Q: The target is a LysR family transcriptional regulator from Gammaproteobacteria: MKTLEQELSRIDLNLLVSLSVLIKEKNVSRAAEKLYLSQPAMSRILGRLRDLFDDPLFYRESNGLQPTAKTLELESQLDEILFSIDGLVNSTTFSAELCEKAFRISTPPLMSKLLTAPLAKAIYDIAPKVTLEEYPSAIDPILLLKEGHVDFSIHIQDTVINDEYHSEKIGYTYPVIYGALNHPLLQRESITIDDCLEYSFVDLSLDIRSTGEYLNPLDAELIKQGKKRTVALRSGQLSTLIESIKDTNRLIIGGHLLEQDSTLGDKFTVIKAFNSEPYMVNINLIEHRRTLTSSPHCWLKSVIINSIKDQFFIPNE

The starting design is a 67-residue minibinder: SYFERLRAAFEAGGPDDEDGEGSLTGVLINFIRDKDENGPETDNEYENYYKSKHLLDQLKRFFRDNL

Co-folded model of the target and the binder:
Amino acid sequence: MKTLEQELSRIDLNLLVSLSVLIKEKNVSRAAEKLYLSQPAMSRILGRLRDLFDDPLFYRESNGLQPTAKTLELESQLDEILFSIDGLVNSTTFSAELCEKAFRISTPPLMSKLLTAPLAKAIYDIAPKVTLEEYPSAIDPILLLKEGHVDFSIHIQDTVINDEYHSEKIGYTYPVIYGALNHPLLQRESITIDDCLEYSFVDLSLDIRSTGEYLNPLDAELIKQGKKRTVALRSGQLSTLIESIKDTNRLIIGGHLLEQDSTLGDKFTVIKAFNSEPYMVNINLIEHRRTLTSSPHCWLKSVIINSIKDQFFIPNE
Amino acid sequence: SYFERLRAAFEAGGPDDEDGEGSLTGVLINFIRDKDENGPETDNEYENYYKSKHLLDQLKRFFRDNL
């Protein structure tokens, strides 16, 4: 059985380029001219395209070629593919050392130390003229991207996006319940979720303004079981939440690396971790499709992914 | 060199009577496989790797959806 890649490598991609030119020109002779081909060669290409798609693709009318419905459906995808090919075969070599761009990223408040600081150090060493600006995640990360206020959004909630955006999984995290260093639950031999539910929580949450698809995986599971947490405080300010649990028995849910934040970590400890399915959460890198083939953006994307792969991404393991 | 091979394959129109190894798709896939196994080493190699993966993903979706 052949893989999709083996099947693709046997197909001449210039058939797709030729199809796109035929769609735009609606004339075999003009399409042949634009592709530096003879008319007989272009006619043979059209025949091969018809065999490939099992569709006439065009009908000859008195005033030229008329596309079939199949051909009209293909047009936007072909335009995207040609744009990507052009960006790859005709790009100039990017130089990070000479780049003077200002890049803007949005990040979850909990990831700054683990992502943005190493990223800034990596940029310092290899792209000294680049400016990096970090913004806290908005409730809706797509809004910042839509308006061009950021180049990338790193987001830990899965967000429904349309075709204008590209989302790539770059890692994962899982929920962990934290509490004060002397929390009564730490005296138990094992801690269940029901044990934790005896205490009230404080939440670092943006859920109210989300697109409505993200539900904390722990809360989602609790709802299935007919259970509910008591939440005493909700705030977008992590430092407020951490101070509010000091000298109390209240709990907080955070990501699995929160205790490694040296400014916060000696104030609380892990009570219970949920490090298996269904609790795993993707860390997503989101960008607008207009930058997908931009050489400066592809470079920065690679630096971002490389900066976090050892902490948040475990490929094949 | 990768750009030059990719451009050459694109300009040549691909080998219709070959196994596709000299085709634009063949050059693309071989580069991605090499970097999957050995890892990109420079910023330009990372850039080319992600641009190439994006294009391959577009092609896979296109053929899956339309063939």
């Amino acid at each position: 059985m052949k893989t999709l890649e083996q099947e693709l490598s046997r197909i001449d991609l210039n058939l797709l380029v030729s199809l796109s030119v035929l769609i735009k020109e609606k004339n075999v002779s003009r399409a042949a001219e634009k592709l530096y081909l003879s008319q007989p060669a272009m006619s043979r290409i059209l025949g091969r395209l018809r065999d490939l798609f099992d569709d006439p693709l065009f009908y000859r009318e008195s005033n030229g070629l008329q596309p079939t419905a199949k051909t009209l459906e293909l047009e936007s995808q072909l335009d995207e593919i040609l744009f990507s090919i052009d960006g790859l075969v005709n790009s100039t070599t990017f130089s990070a050392e000479l780049c003077e761009k200002a890049f803007r990223i949005s990040t979850p408040p909990l990831m700054s130390k683990l992502l943005t600081a190493p990223l800034a150090k990596a940029i310092y060493d290899i792209a000294p003229k680049v400016t990096l600006e970090e913004y806290p995640s908005a409730i809706d990360p797509i809004l910042l991207l839509k308006e061009g206020h950021v180049d990338f959004s790193i987001h830990i909630q899965d967000t429904v996006i349309n075709d204008e955006y590209h989302s790539e999984k770059i890692g994962y995290t899982y929920p962990v319940i934290y509490g004060a260093l002397n929390h009564p639950l730490l005296q138990r031999e094992s801690i269940t979720i029901d044990d934790c539910l005896e205490y009230s929580f404080v939440d670092l949450s943006l859920d109210i303004r989300s697109t409505g698809e993200y539900l904390n995986p722990l809360d989602a599971e609790l709802i299935k079981q007919g259970k509910k947490r008591t939440v005493a405080l909700r705030s977008g300010q992590l430092s407020t939440l951490i101070e509010s649990i000091k000298d109390t028995n209240r709990l907080i849910i955070g990501g699995h690396l929160l205790e490694q934040d040296s400014t916060l970590g000696d104030k609380f400890t892990v009570i219970k971790a949920f490090n298996s399915e269904p609790y795993m959460v993707n860390i997503n890198l989101i960008e607008h499709r207009r930058t997908l083939t931009s050489s400066p953006h592809c470079w920065l994307k690679s630096v971002i992914i490389n900066s976090i792969k050892d902490q948040f991404f475990i490929p094949n393991e | 060199s990768y750009f030059e091979r990719l451009r050459a394959a694109f300009e040549a129109g691909g080998p219709d009577d070959e196994d596709g190894e000299g085709s634009l798709t063949g050059v693309l896939i071989n580069f991605i496989r090499d970097k999957d196994e050995n890892g990109p080493e420079t910023d330009n190699e990372y850039e080319n790797y992600y641009k190439s993966k994006h294009l391959l993903d577009q092609l896979k979706r296109f053929f899956r959806d339309n063939l």

Where do they meet?

A: The binder's third helix runs along a mostly helical site, from target Trp299 past Leu88 and Ile81 to Phe53. Its first two helices meet target residues around Val89 and Leu13. Every structure and binding change here is a computational prediction, not an observation. Each mutant is compared with the baseline, the best design so far.

Q: Does the binder replacement Asn44Glu reduce its hold on the target?

A: No, the predicted hold is about the same. Asn44 only grazes target Thr93 and Phe94, and glutamate finds no lasting partner, so there seems little to lose.

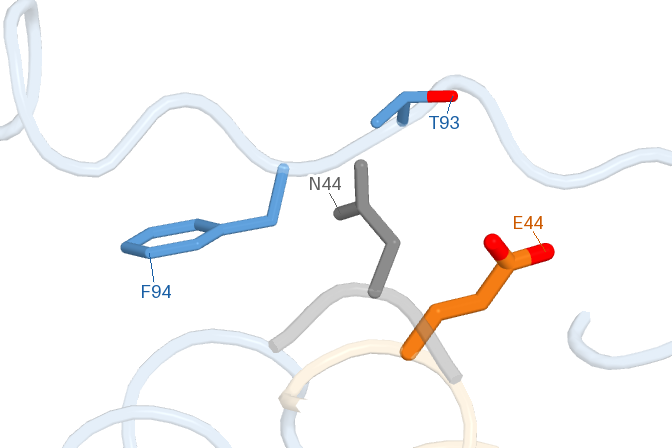
Asn44Glu, with the old side chain gray, the new one orange, and target Thr93 and Phe94 blue. Throughout, dashed lines are the polar contacts of just the one model drawn; the text follows the consensus of the predictions, so the two can differ.

Q: Does Thr25Gly strengthen binding?

A: No, predicted binding stays about level. Threonine rests against target Leu8 and Ser9, whereas glycine hardly reaches the surface. Binder Ile29 picks up target Leu8, which may compensate.

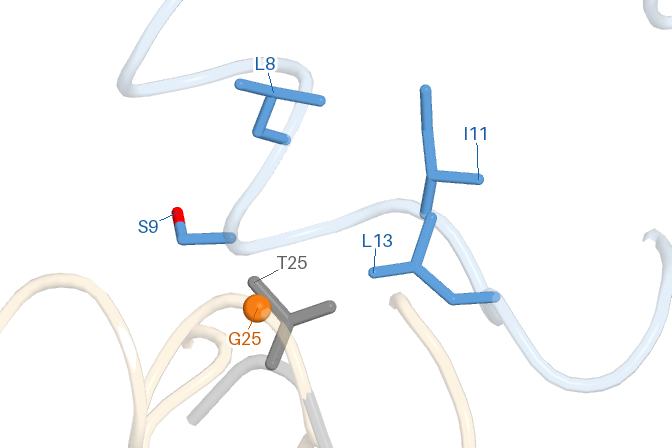
Thr25Gly beside target Leu8, Ser9, Ile11 and Leu13.

Q: Phe62Asn would impair recognition of the target. True?

A: True, predicted recognition is greatly impaired. The ring, on the third helix, nestles among target Leu16, Phe53, Leu74, Gln77, Leu78 and Ile81. Asparagine keeps only Gln77 and Ile81, and binder Leu67 also loses target Leu52 and Phe53. A small polar amide probably suits this greasy pocket poorly.

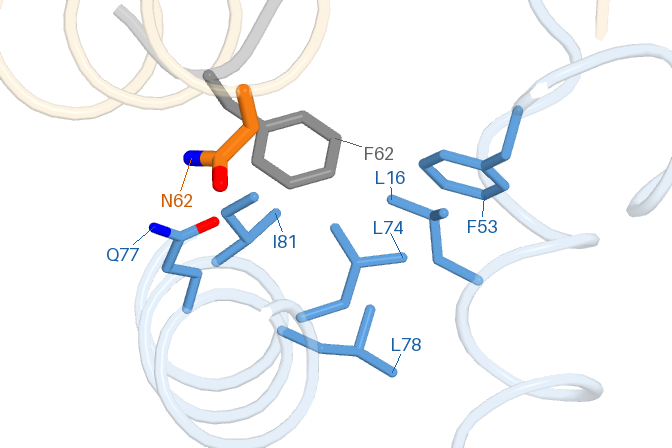
Phe62Asn among target Leu16, Phe53, Leu74, Gln77, Leu78 and Ile81.

Q: Where does Asp19Tyr + Ile29Asn + Tyr46Ala + Leu59His stand?

A: Behind the baseline in predicted binding. Loop residue Tyr19 gains packing against target Arg10, but Asn29 loses target Glu5, and Ala46 gives up target Ser302 and a hydrogen bond to Asn306. His59 bonds to the backbone of target Ile11 while losing Ile81. The lost packing may outweigh the gains, though no single replacement can be blamed.

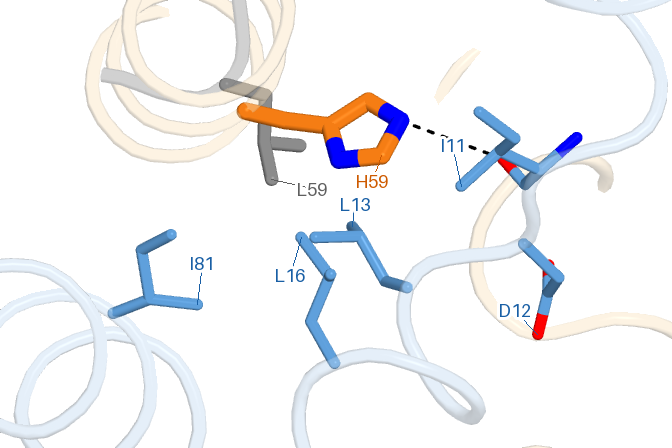
Leu59His near target Ile11, Leu13 and Ile81.

Q: Does Phe63Leu loosen the hold?

A: No, the computed hold is essentially unaffected. Phenylalanine on the third helix touches target Leu8 and Ile11, while leucine touches Leu4 and Leu8, apparently a fair exchange of hydrophobic contacts.

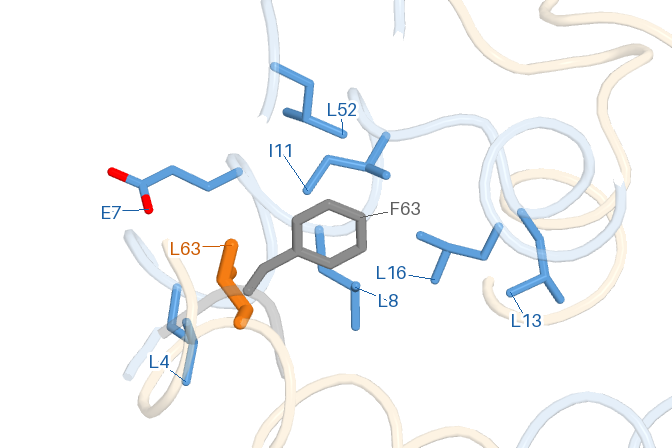
Phe63Leu near target Leu4, Leu8 and Ile11.

Q: Does Lys60Tyr make binding stronger?

A: No, modelled binding is much the same. Tyrosine keeps target Leu4 and reaches Leu8, but forfeits lysine's salt bridge to target Glu5. New packing may offset the lost charge pair.

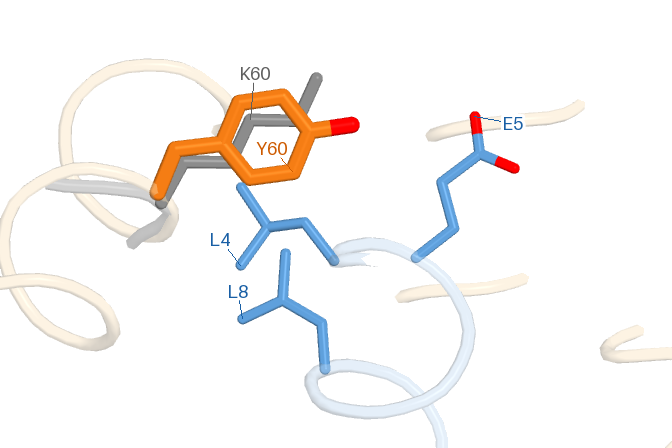
Lys60Tyr beside target Leu4, Glu5 and Leu8.

Q: Is it true that Leu6Ser + Asn44His + Glu47Thr + Phe62Leu would impair recognition?

A: Not true; predicted recognition stays steady. Ser6, on the first helix, loses target Leu88 and Val89, and His44 has no stable partner. Thr47 drops a hydrogen bond to target Ser295 but adds packing with Phe94 and Trp299. Leu62 retains target Leu16, Gln77 and Ile81. Gains and losses may cancel.

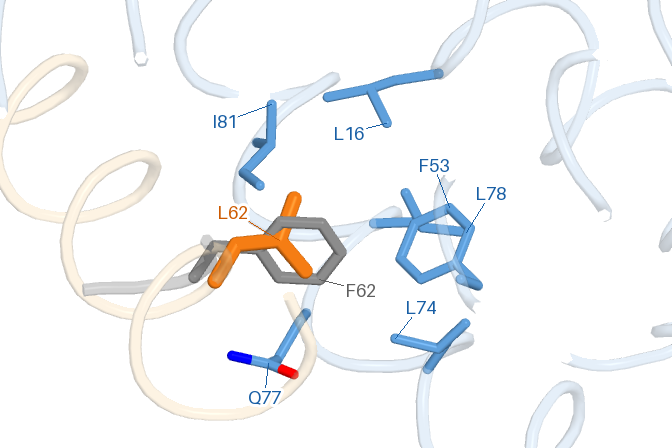
Phe62Leu among target Leu16, Phe53, Gln77 and Ile81.

Q: How does Tyr2Phe + Phe62Leu compare with the baseline?

A: They are level in the prediction. Position 2 loses only a faint touch on target Leu88. Leu62 again keeps target Leu16, which asparagine loses, suggesting that a smaller side chain serves here if it is hydrophobic. The starting design remains the baseline.

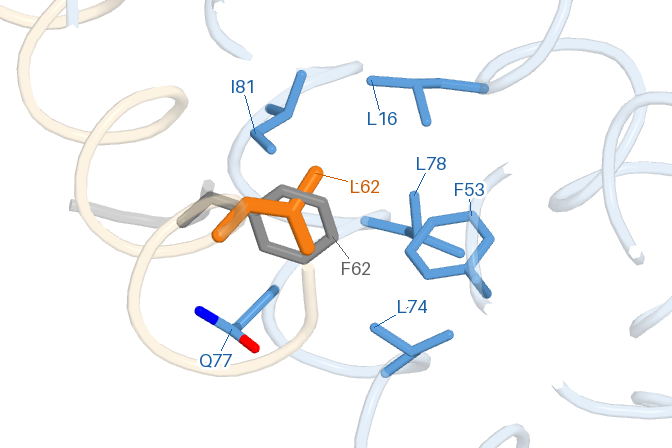
Phe62Leu with target Leu16, Leu74, Leu78 and Ile81.

Q: Does Gly14Pro weaken the hold?

A: No, the predicted hold becomes firmer, and this mutant is the new baseline. The loop glycine skims target Asp12 and Asn14, whereas proline lies against Arg10, Ile11 and Asp12. Binder Phe10 also gains packing with target Leu13 and Asn14. Proline plausibly helps both by adding surface and by stiffening the loop.

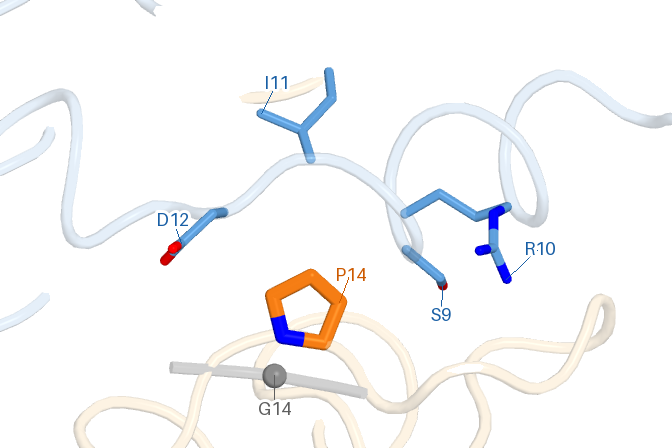
Gly14Pro near target Ser9, Arg10, Ile11 and Asp12, with the old binder laid onto the new pose.

Q: Does Phe3Asn + Pro15Gln + Asp65Arg + Asn66Ser strengthen binding?

A: Yes, predicted binding strengthens, and all four enter the baseline. Asn3 trades packing against target Ser91 for a hydrogen bond to the backbone of target Leu88. The backbone of Gln15 bonds to target Asp12 and Arg48, where proline has no lasting contact. Arg65 and Ser66 both lose hydrogen bonds to target Gln77. The new bonds may dominate, but the credit cannot be divided.

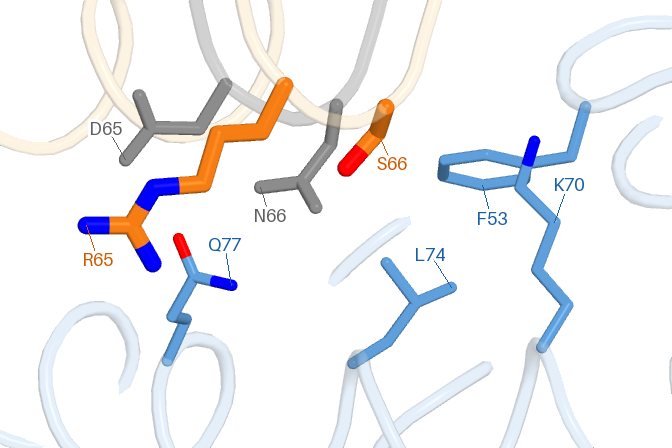
Asn66Ser and Asp65Arg near target Phe53, Lys70, Leu74 and Gln77.

Q: Arg61Met would impair recognition. True?

A: Not true; computed recognition holds steady. Either side chain on the third helix merely brushes target Gln77, so the position seems to contribute little.

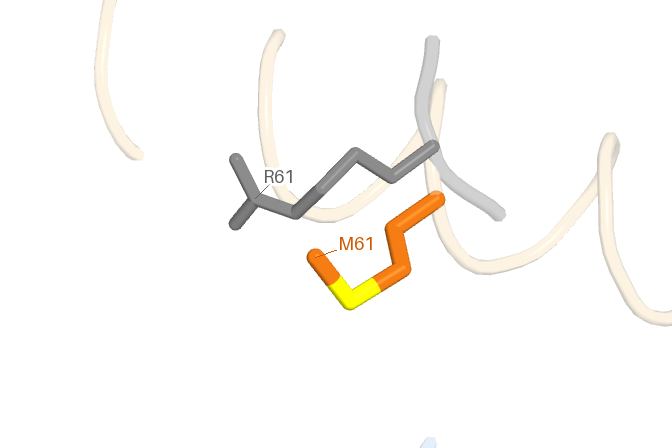
Arg61Met, with no target residue close enough to be drawn.

Q: Where does Leu24Ala stand?

A: Level with the baseline in predicted binding. Leucine on the second helix meets target Leu13 and Ile85, while alanine scarcely reaches Leu13. Binder Phe10 gains contact with that same Leu13, perhaps covering the loss.

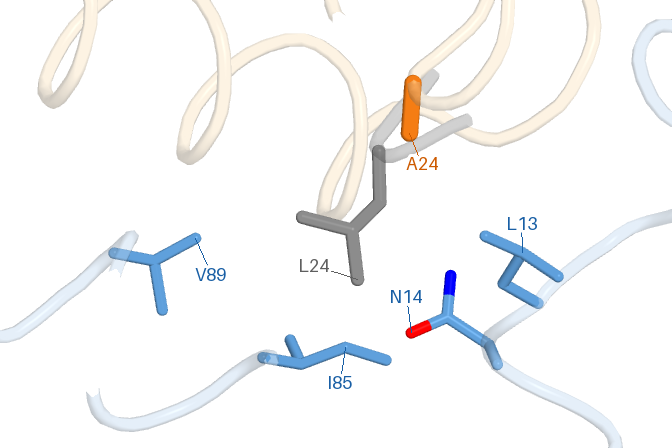
Leu24Ala near target Leu13, Asn14, Ile85 and Val89.

Q: Does Glu18Asp + Thr25Val + Asp43Ala + Glu47Phe reduce the hold?

A: No, the modelled hold hardly changes. Asp18 loses a marginal contact with target Arg10, and Ala43 still meets target Trp299. Val25 gives up hydrogen bonds to the target backbone at Ile11 and Leu13 but adds Leu8. Phe47 loses the bond to target Ser295 while adding Thr293 and Cys298. Packing seems to substitute for polar contacts without net benefit.

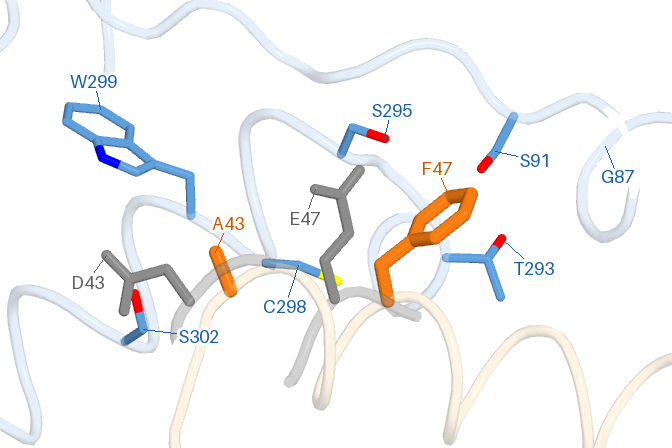
Glu47Phe and Asp43Ala near target Thr293, Ser295, Cys298 and Trp299.

Q: Does Leu59Arg improve binding?

A: No, predicted binding gets far weaker. Leucine on the third helix sits among target Leu8, Leu13 and Ile81. Arginine bonds to the target backbone at Leu8 and Ile11 but loses Ile81, and the binder loop loses bonds to target Asp12, Asn14 and Arg44. Burying a charge in this nonpolar patch probably costs more than the new bonds repay.

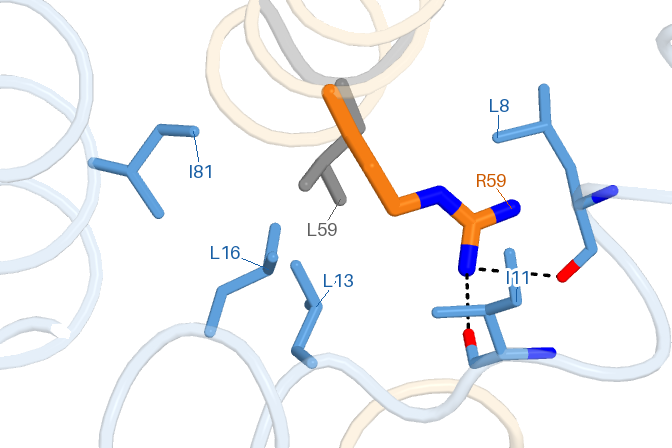
Leu59Arg among target Leu8, Ile11, Leu13, Leu16 and Ile81.

Q: His54Trp would harm recognition. Is that so?

A: No, recognition is expected to stay steady. Histidine touches target Leu292, and tryptophan extends to His166 and Arg289 as well. Salt bridges to target Arg44 and Glu5 disappear elsewhere, possibly cancelling the gain.

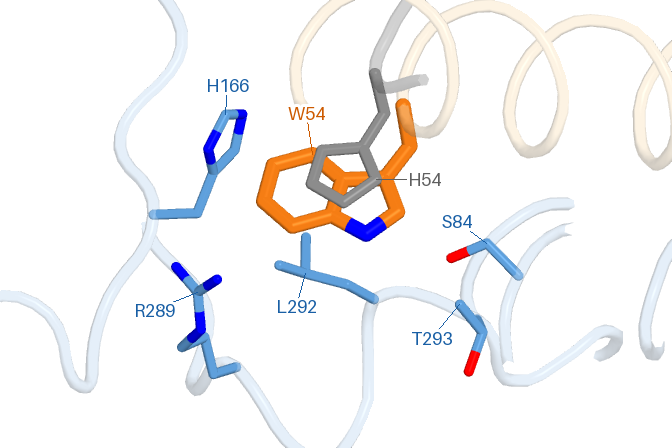
His54Trp near target His166, Arg289 and Leu292.

Q: Where does Leu24Phe + Ser66Asn stand?

A: Ahead in predicted binding, so it becomes the baseline. Phe24 covers the same target Leu13 and Ile85 as leucine, with a larger side chain. The restored Asn66 keeps serine's contacts with target Phe53 and Lys70, adding Leu74 and a hydrogen bond to Gln77. Either replacement, or both, could be responsible.

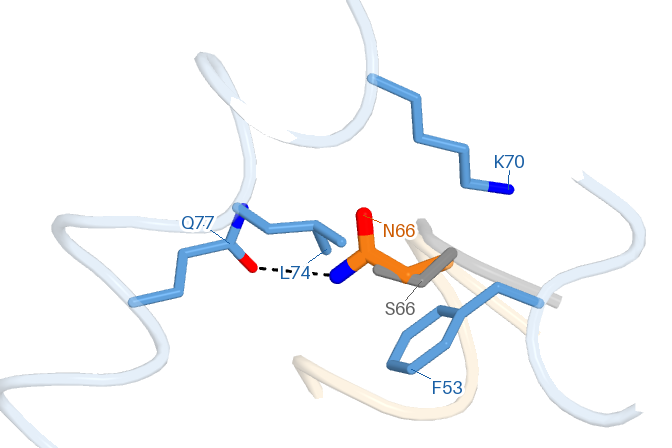
Ser66Asn beside target Phe53, Lys70, Leu74 and Gln77.

Q: Does Phe24Val + Leu28Ile + Tyr46Ser + Leu55Phe reduce the hold?

A: Yes, the predicted hold falls sharply. Val24 loses target Ile85, and Ser46 loses tyrosine's packing and its hydrogen bond to target Asn306. Ile28, like leucine, only grazes target Leu88. Phe55 keeps target Ser84, Ile85 and Leu88 and adds Leu13 and Ile81, though its bulk might crowd the interface. The individual effects cannot be separated.

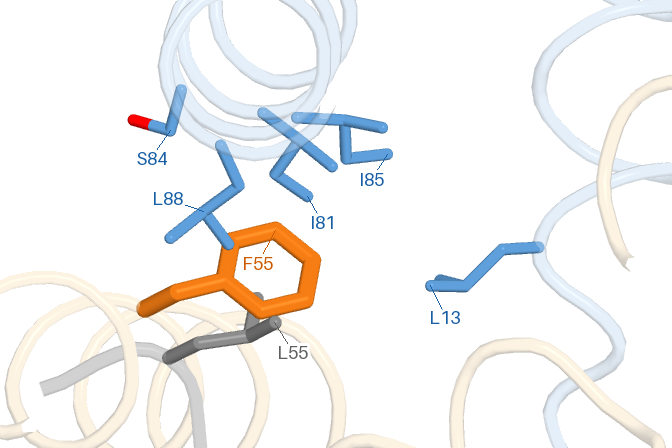
Leu55Phe among target Leu13, Ile81, Ser84, Ile85 and Leu88.

Q: Which design is best overall?

A: The one carrying Phe3Asn + Gly14Pro + Pro15Gln + Leu24Phe + Asp65Arg, with position 66 back to asparagine. It is predicted to bind far better than the start, with a confidently modelled interface. Its sequence is: SYNERLRAAFEAGPQDDEDGEGSFTGVLINFIRDKDENGPETDNEYENYYKSKHLLDQLKRFFRRNL

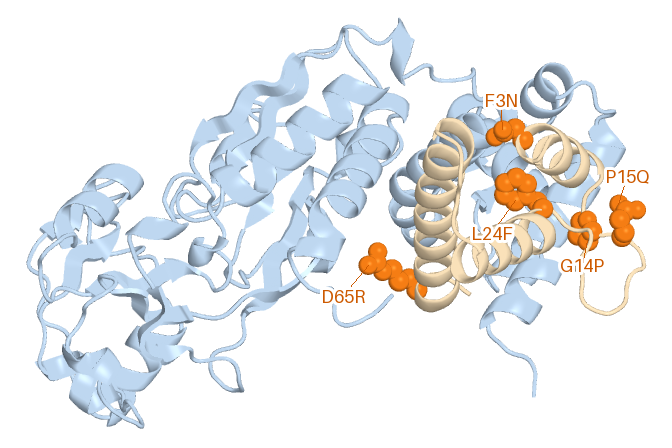
The final complex, with the target pale blue, the binder pale orange and side chains that differ from the start as orange spheres.

Q: What does this target want from a binder?

A: The predictions favor hydrophobic side chains against the target's Leu13, Leu16, Ile81 and Ile85: leucine at binder position 59 and phenylalanine or leucine at 62, supported in the best design by Phe10, Phe24 and Leu55. They also favor proline at loop position 14, beside target Asp12. Binder Tyr46 and Asn66 supply hydrogen bonds toward opposite ends of the third helix and look worth keeping, though that evidence comes from combined replacements.

Binder positions 25, 44, 54, 60, 61 and 63 tolerate the replacements tried, and extra contacts alone do not guarantee better predicted binding. The main things to avoid are a charge at 59 and a small polar side chain at 62.